The target was a YCII-related domain-containing protein from Alphaproteobacteria, and the sequence used may represent just one of its domains.

Target sequence: MAWLIVSDDNEKGPAIRGDAEVMDAHWQYELANRDVILAAGSLRDDDGLTKTGSLLVLDVATRAEAEAFFANDPATKAGLRGRTSIRYLNAAILNREEQD

Its site joined a mostly helical stretch to a neighbouring strand and loop. Facing it was an 84-residue minibinder that made its contacts through two helices.

Starting design: MRRLSGRERRRRLRRRLRRLERAIPENKIELEAYAESFGKILARAPSEGISPEYIRRQAAKLGDVYREYMRAVNAFIEVEAELQ

The target's helical stretch presented small residues, P14, A15, G18 and A20, followed by the acidic E21 and D24. The other part offered R44 on the strand and D47, L49, T50 and K51 in the loop. The binder's first helix reached both regions, while its second met target D24, R44 and L49. All structures and binding effects described here were predicted by computation, and none was measured.

## Step 1: S5T

With S5T, predicted binding was essentially unchanged. Binder position 5 lay in a loop, where neither serine nor threonine made lasting contact with the target, so the added methyl group had no obvious partner. The starting design remained the best so far.

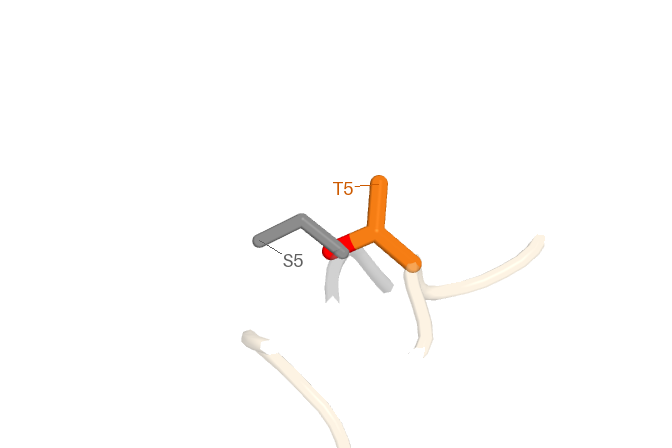
S5T is shown with the old side chain gray and the new one orange; target residues, blue in these close-ups, are too distant to appear here. Each close-up shows one of several predicted models, with close polar atoms joined by dashes; a bond that most other predictions lack is treated as absent in the text.

## Step 2: R71F

The R71F variant was predicted to bind about as well as the starting design. On the binder's second helix, phenylalanine rested against target L49 just as arginine had, while binder S37 lost its packing on target A20. An aromatic ring is a reasonable partner for leucine, but it apparently offered no net advantage here, and the substitution was not kept.

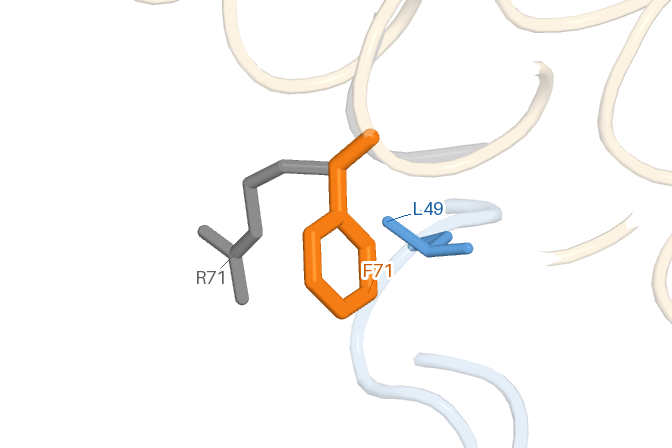
R71F is shown beside target L49.

## Step 3: Y34A

Y34A weakened predicted binding. In the binder's first helix, Y34 had lain against target G18 and A20, with a hydrogen bond between its backbone and that of G18. Alanine preserved the interactions with G18 but no longer reached A20. Binder R57 and Q58 also lost their salt bridge and hydrogen bond, respectively, to target D24. The ring may therefore have both covered these small residues and helped position the second helix. Tyrosine stayed.

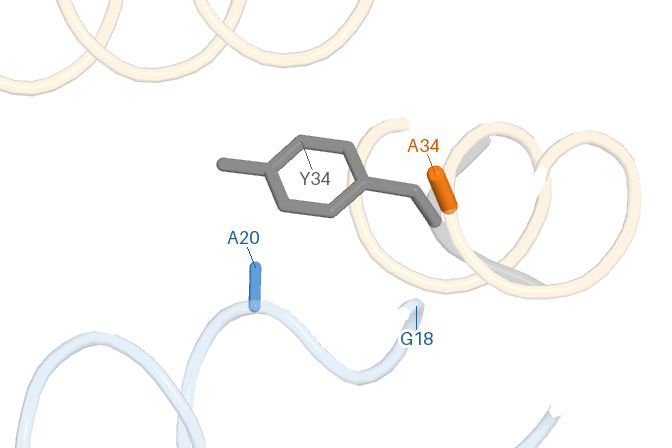
Y34A is shown with target G18 and A20.

## Step 4: S37A

Predicted binding was far weaker with S37A. Serine, in the binder's first helix, had nestled against target D19 and A20 and formed a hydrogen bond to the A20 backbone. The alanine variant could not be placed reliably on the target, leaving its contacts unknown. Since alanine differs from serine only in lacking the hydroxyl, that group was probably an important anchor. The variant was discarded.

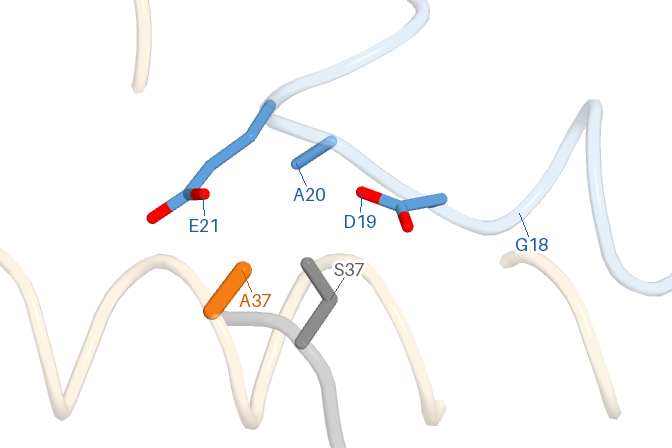
S37A is shown with target G18, D19, A20 and E21.

## Step 5: Y34H+S37Y

The pair Y34H+S37Y was predicted to bind worse than the starting design. Binder H34 touched target A20 but lost G18. Y37 gave up serine's backbone hydrogen bond, lying instead along target A20, E21 and D24 and hydrogen bonding to D24.

Elsewhere, binder Y54 gained contacts with target D24 and Q28, and binder R57 with target L31. However, binder I29 left target P14 and A15, and binder E30 also left P14. This suggested that the binder had shifted along the site, perhaps to accommodate the bulk at position 37, although the two substitutions could not be judged separately. Neither was kept.

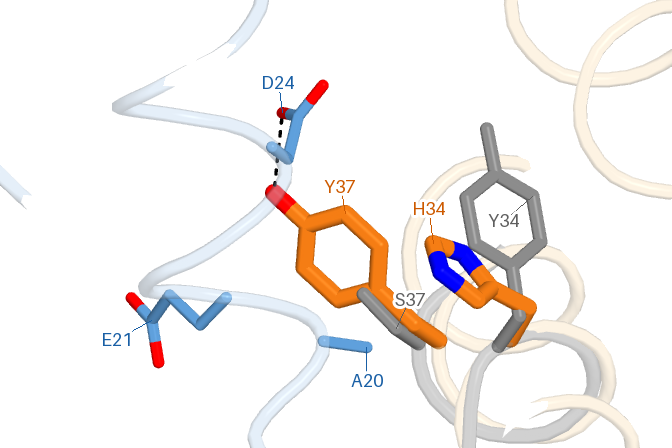
Y34H+S37Y is shown near target A20, E21 and D24, with the old binder superimposed on the new pose.

## Step 6: Y54K

Y54K strengthened predicted binding. On the binder's second helix, tyrosine had only grazed target E21 and D24, whereas lysine formed a salt bridge with E21. Binder I41 gained packing on target A20, and binder Q58 exchanged its hydrogen bond to D24 for one to the A20 backbone. A flexible, positive side chain plausibly suited this acidic patch better than a neutral ring. The variant became the best design so far.

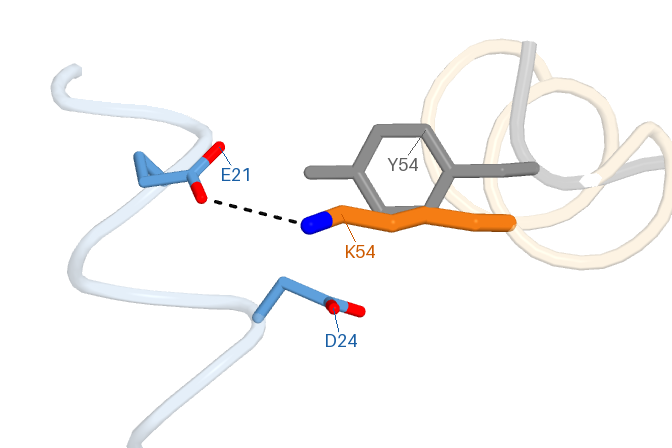
Y54K is shown with target E21 and D24.

## Step 7: E26R+N27R

Against the Y54K design, E26R+N27R was predicted to bind worse. Both positions lay in the binder's first helix. R26 packed on target P14, as glutamate had. N27 had only brushed target L49 and T50, and R27 now packed on L49 and hydrogen bonded to its backbone, but it also brought positive charge near target R44 and K51. Binder E68 lost its salt bridge with K51. Repulsion may have outweighed the added contacts, though neither arginine was tested alone. The pair was dropped.

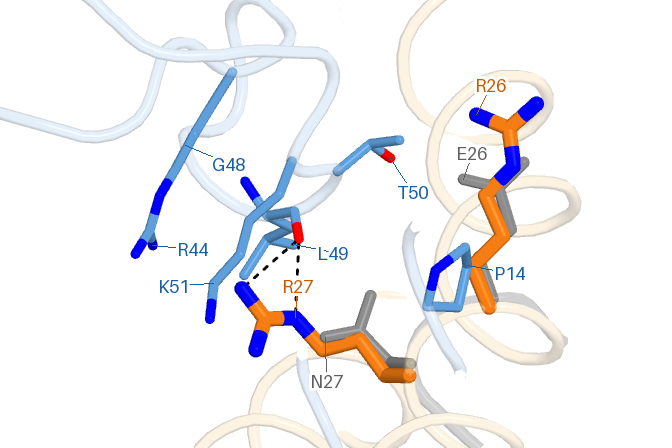
E26R+N27R is shown with target P14, R44, G48, L49, T50 and K51.

## Step 8: R16H+A33K

R16H+A33K made predicted binding much weaker, and no dependable model of the complex emerged. In the binder's first helix, R16 had packed against target D47 and formed a salt bridge with it, while A33 had sat against target G18. Histidine is shorter than arginine and mostly uncharged, and lysine needs much more room than alanine. A lost charge pair, crowding or both could have been responsible. Neither substitution went forward.

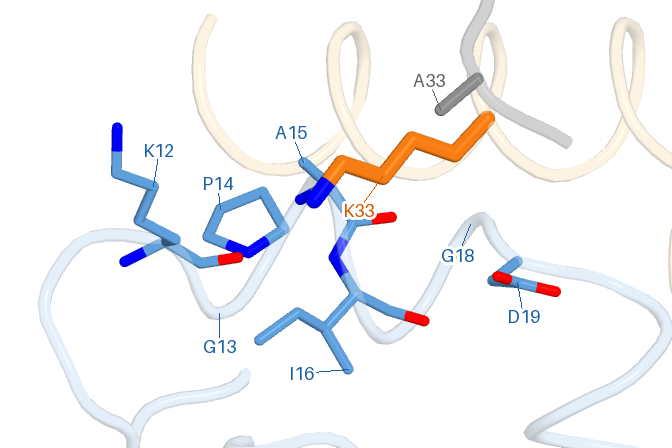
A33K is shown on the earlier design's pose, with target K12, G13, P14, A15, I16, G18 and D19.

## Step 9: Q58N

The Q58N variant was predicted to bind far worse than the best design so far. From the binder's second helix, glutamine had hydrogen bonded to the backbone of target A20 while resting on target D24. With asparagine, the binder's placement became uncertain. The amide group was the same but sat one methylene closer to the helix, which suggested that reach mattered here. Glutamine was retained.

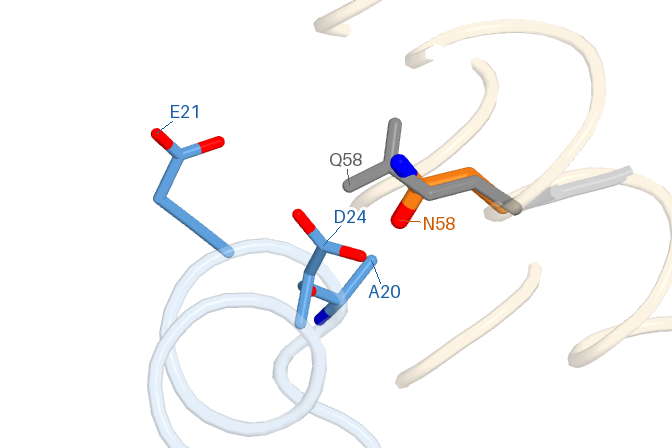
Q58N is shown on the earlier design's pose, with target A20, E21 and D24.

## Step 10: R19S+R44Y

Predicted binding was weaker for R19S+R44Y. In the binder's first helix, R19 had formed a salt bridge with target D47, and the binder's R44 another with target E21. S19 only skimmed target D45 and D47, and Y44 found no stable partner. Removing positive charge opposite both acidic regions was the likely cost, although each substitution's share was unknown. Both arginines stayed.

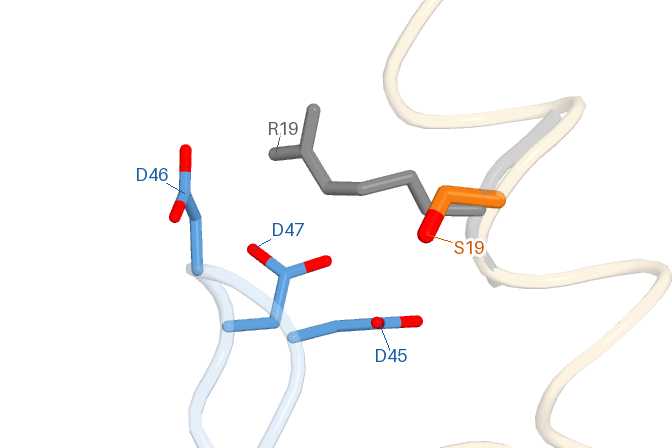
R19S is shown with target D45, D46 and D47.

## Step 11: I77E

I77E left predicted binding about where it was. Position 77 belonged to the binder's second helix, but neither isoleucine nor glutamate engaged the target consistently. Even this large change in chemistry seemed to matter little away from the interface, and the Y54K design remained the best so far.

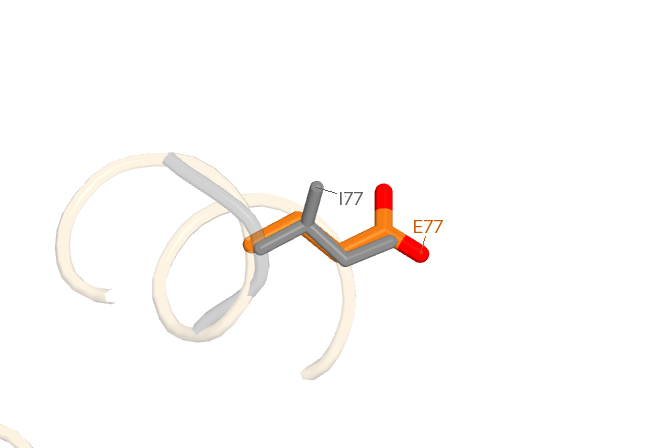
I77E is shown with no target residue near enough to be drawn.

## Step 12: E26D+A59L

The E26D+A59L variant was predicted to bind better than the Y54K design. In the binder's first helix, aspartate kept the negative charge of glutamate and its packing on target P14. In the second helix, neither A59 nor L59 made sustained contact with the target. The contacts therefore did not explain the gain, and neither substitution could be credited alone. Both joined Y54K in the best design so far.

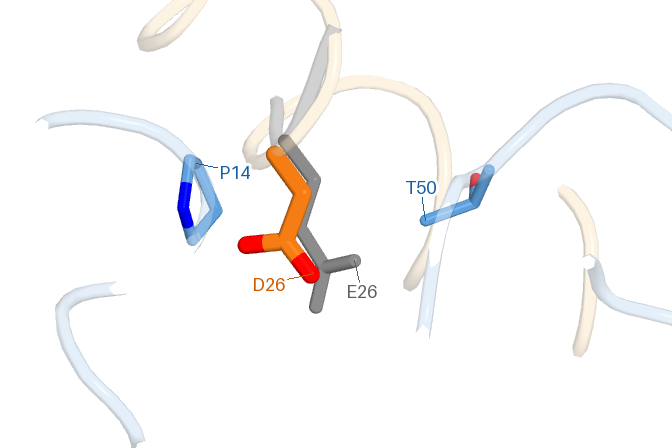
E26D is shown with target P14 and T50.

## Step 13: R16E+E68W

With R16E+E68W, predicted binding weakened. Binder R16 had paired with target D47, and glutamate, carrying the same charge as D47, made no persistent contact. On the binder's second helix, E68 had formed salt bridges with target R44 and K51, whereas tryptophan packed on target L49. That nonpolar contact apparently could not make up for the charge pairs lost across the two positions. The pair was not kept.

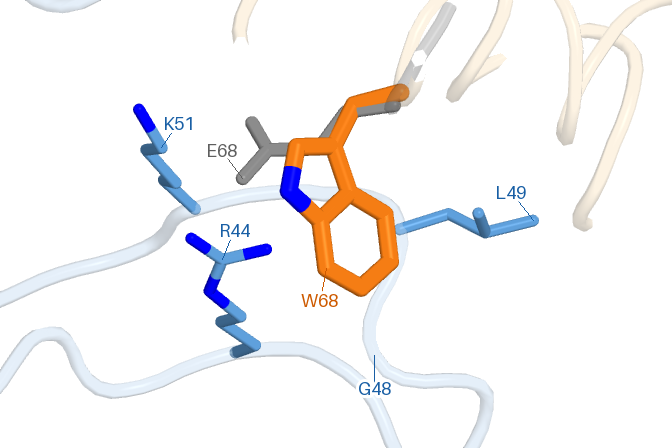
E68W is shown with target R44, G48, L49 and K51.

## Step 14: E30K

E30K was predicted to bind much worse. From the binder's first helix, glutamate had lain against target P14 and R17 and formed a salt bridge with target K51. The lysine variant yielded no trustworthy binding arrangement. Reversing the charge beside R17 and K51 probably turned attraction into repulsion, and E30 was retained.

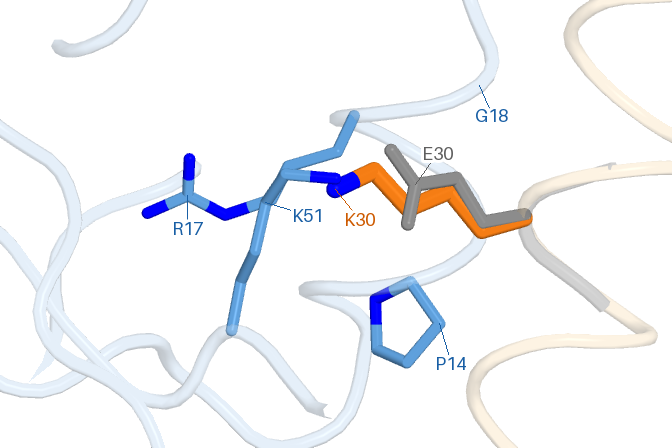
E30K is shown on the earlier design's pose, with target P14, R17, G18 and K51.

## Step 15: Y34F+R71A

Predicted binding was stronger with Y34F+R71A. Binder F34 preserved tyrosine's packing on target G18 and A20 and the backbone hydrogen bond to G18, suggesting that the tyrosine hydroxyl was dispensable. Binder R71 by now made only glancing contact with target L49, whereas alanine packed against it, and binder N27 gained packing on target T50. A smaller side chain may have let the target loop settle closer, but the gain could not be assigned to either substitution. Both were carried into the best design so far.

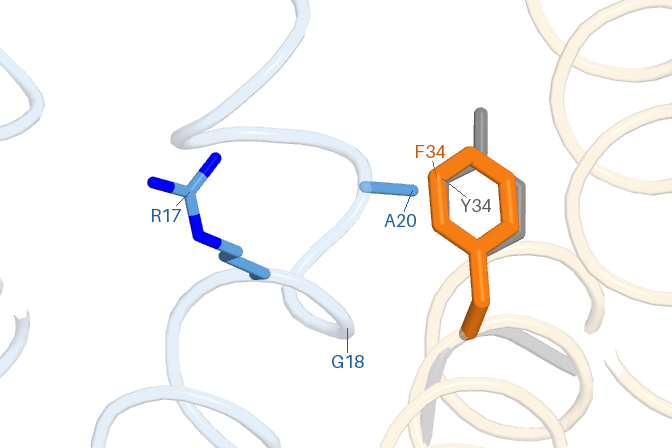
Y34F is shown with target R17, G18 and A20.

## Step 16: I29L

The I29L variant was predicted to bind far worse than the best design so far. In the binder's first helix, isoleucine had covered target P14 and A15, while leucine touched only P14. The two side chains are equal in size but branch at different carbons, so shape probably mattered, although losing A15 hardly explained so large a drop. Isoleucine stayed.

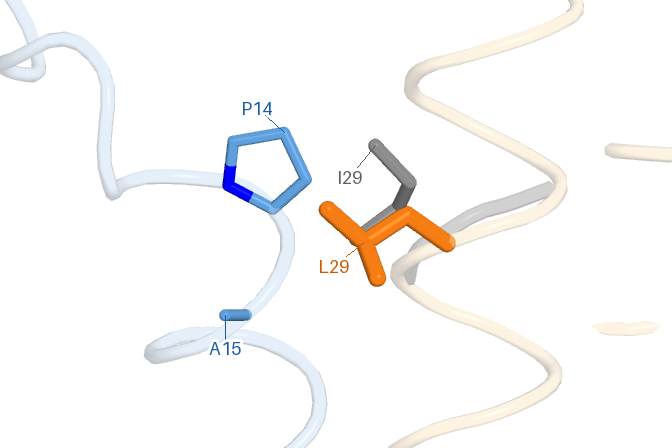
I29L is shown with target P14 and A15.

## What the predictions favored

The best design overall came from step 15 and carried E26D+Y34F+Y54K+A59L+R71A. It was predicted to bind far better than the starting design, with a confidently modelled interface.

Final design: MRRLSGRERRRRLRRRLRRLERAIPDNKIELEAFAESFGKILARAPSEGISPEKIRRQLAKLGDVYREYMAAVNAFIEVEAELQ

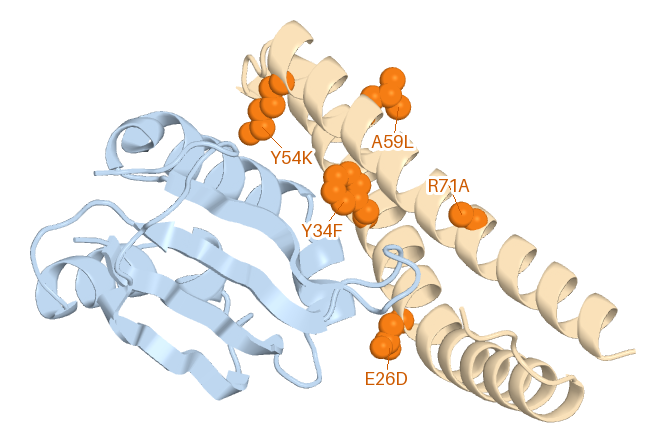
The final complex is shown with the target pale blue, the binder pale orange and side chains that differ from the start as orange spheres.

Over the target's small residues, the predictions favored a close fit: isoleucine at binder position 29 against P14 and A15, and a six-membered aromatic ring at 34 over G18 and A20. The target backbone there was best met by serine at 37 and glutamine at 58. Alanine at 33 and 71 suited target G18 and L49, respectively, though the evidence came from paired substitutions.

Around this center, the predictions favored complementary charges. Binder R16 and R19 faced target D47, binder R44 and K54 faced target E21, and binder R57 faced target D24. Acidic side chains at binder positions 30 and 68 met target K51, with E68 also reaching target R44.

The changes to avoid, on these predictions, were removing such charge pairs, bringing positive charge near the target's R17, R44 and K51, and disturbing the closely fitted side chains. Even conservative substitutions such as S37A, Q58N and I29L carried large predicted costs, while those at binder positions 5 and 77, away from the interface, made little difference.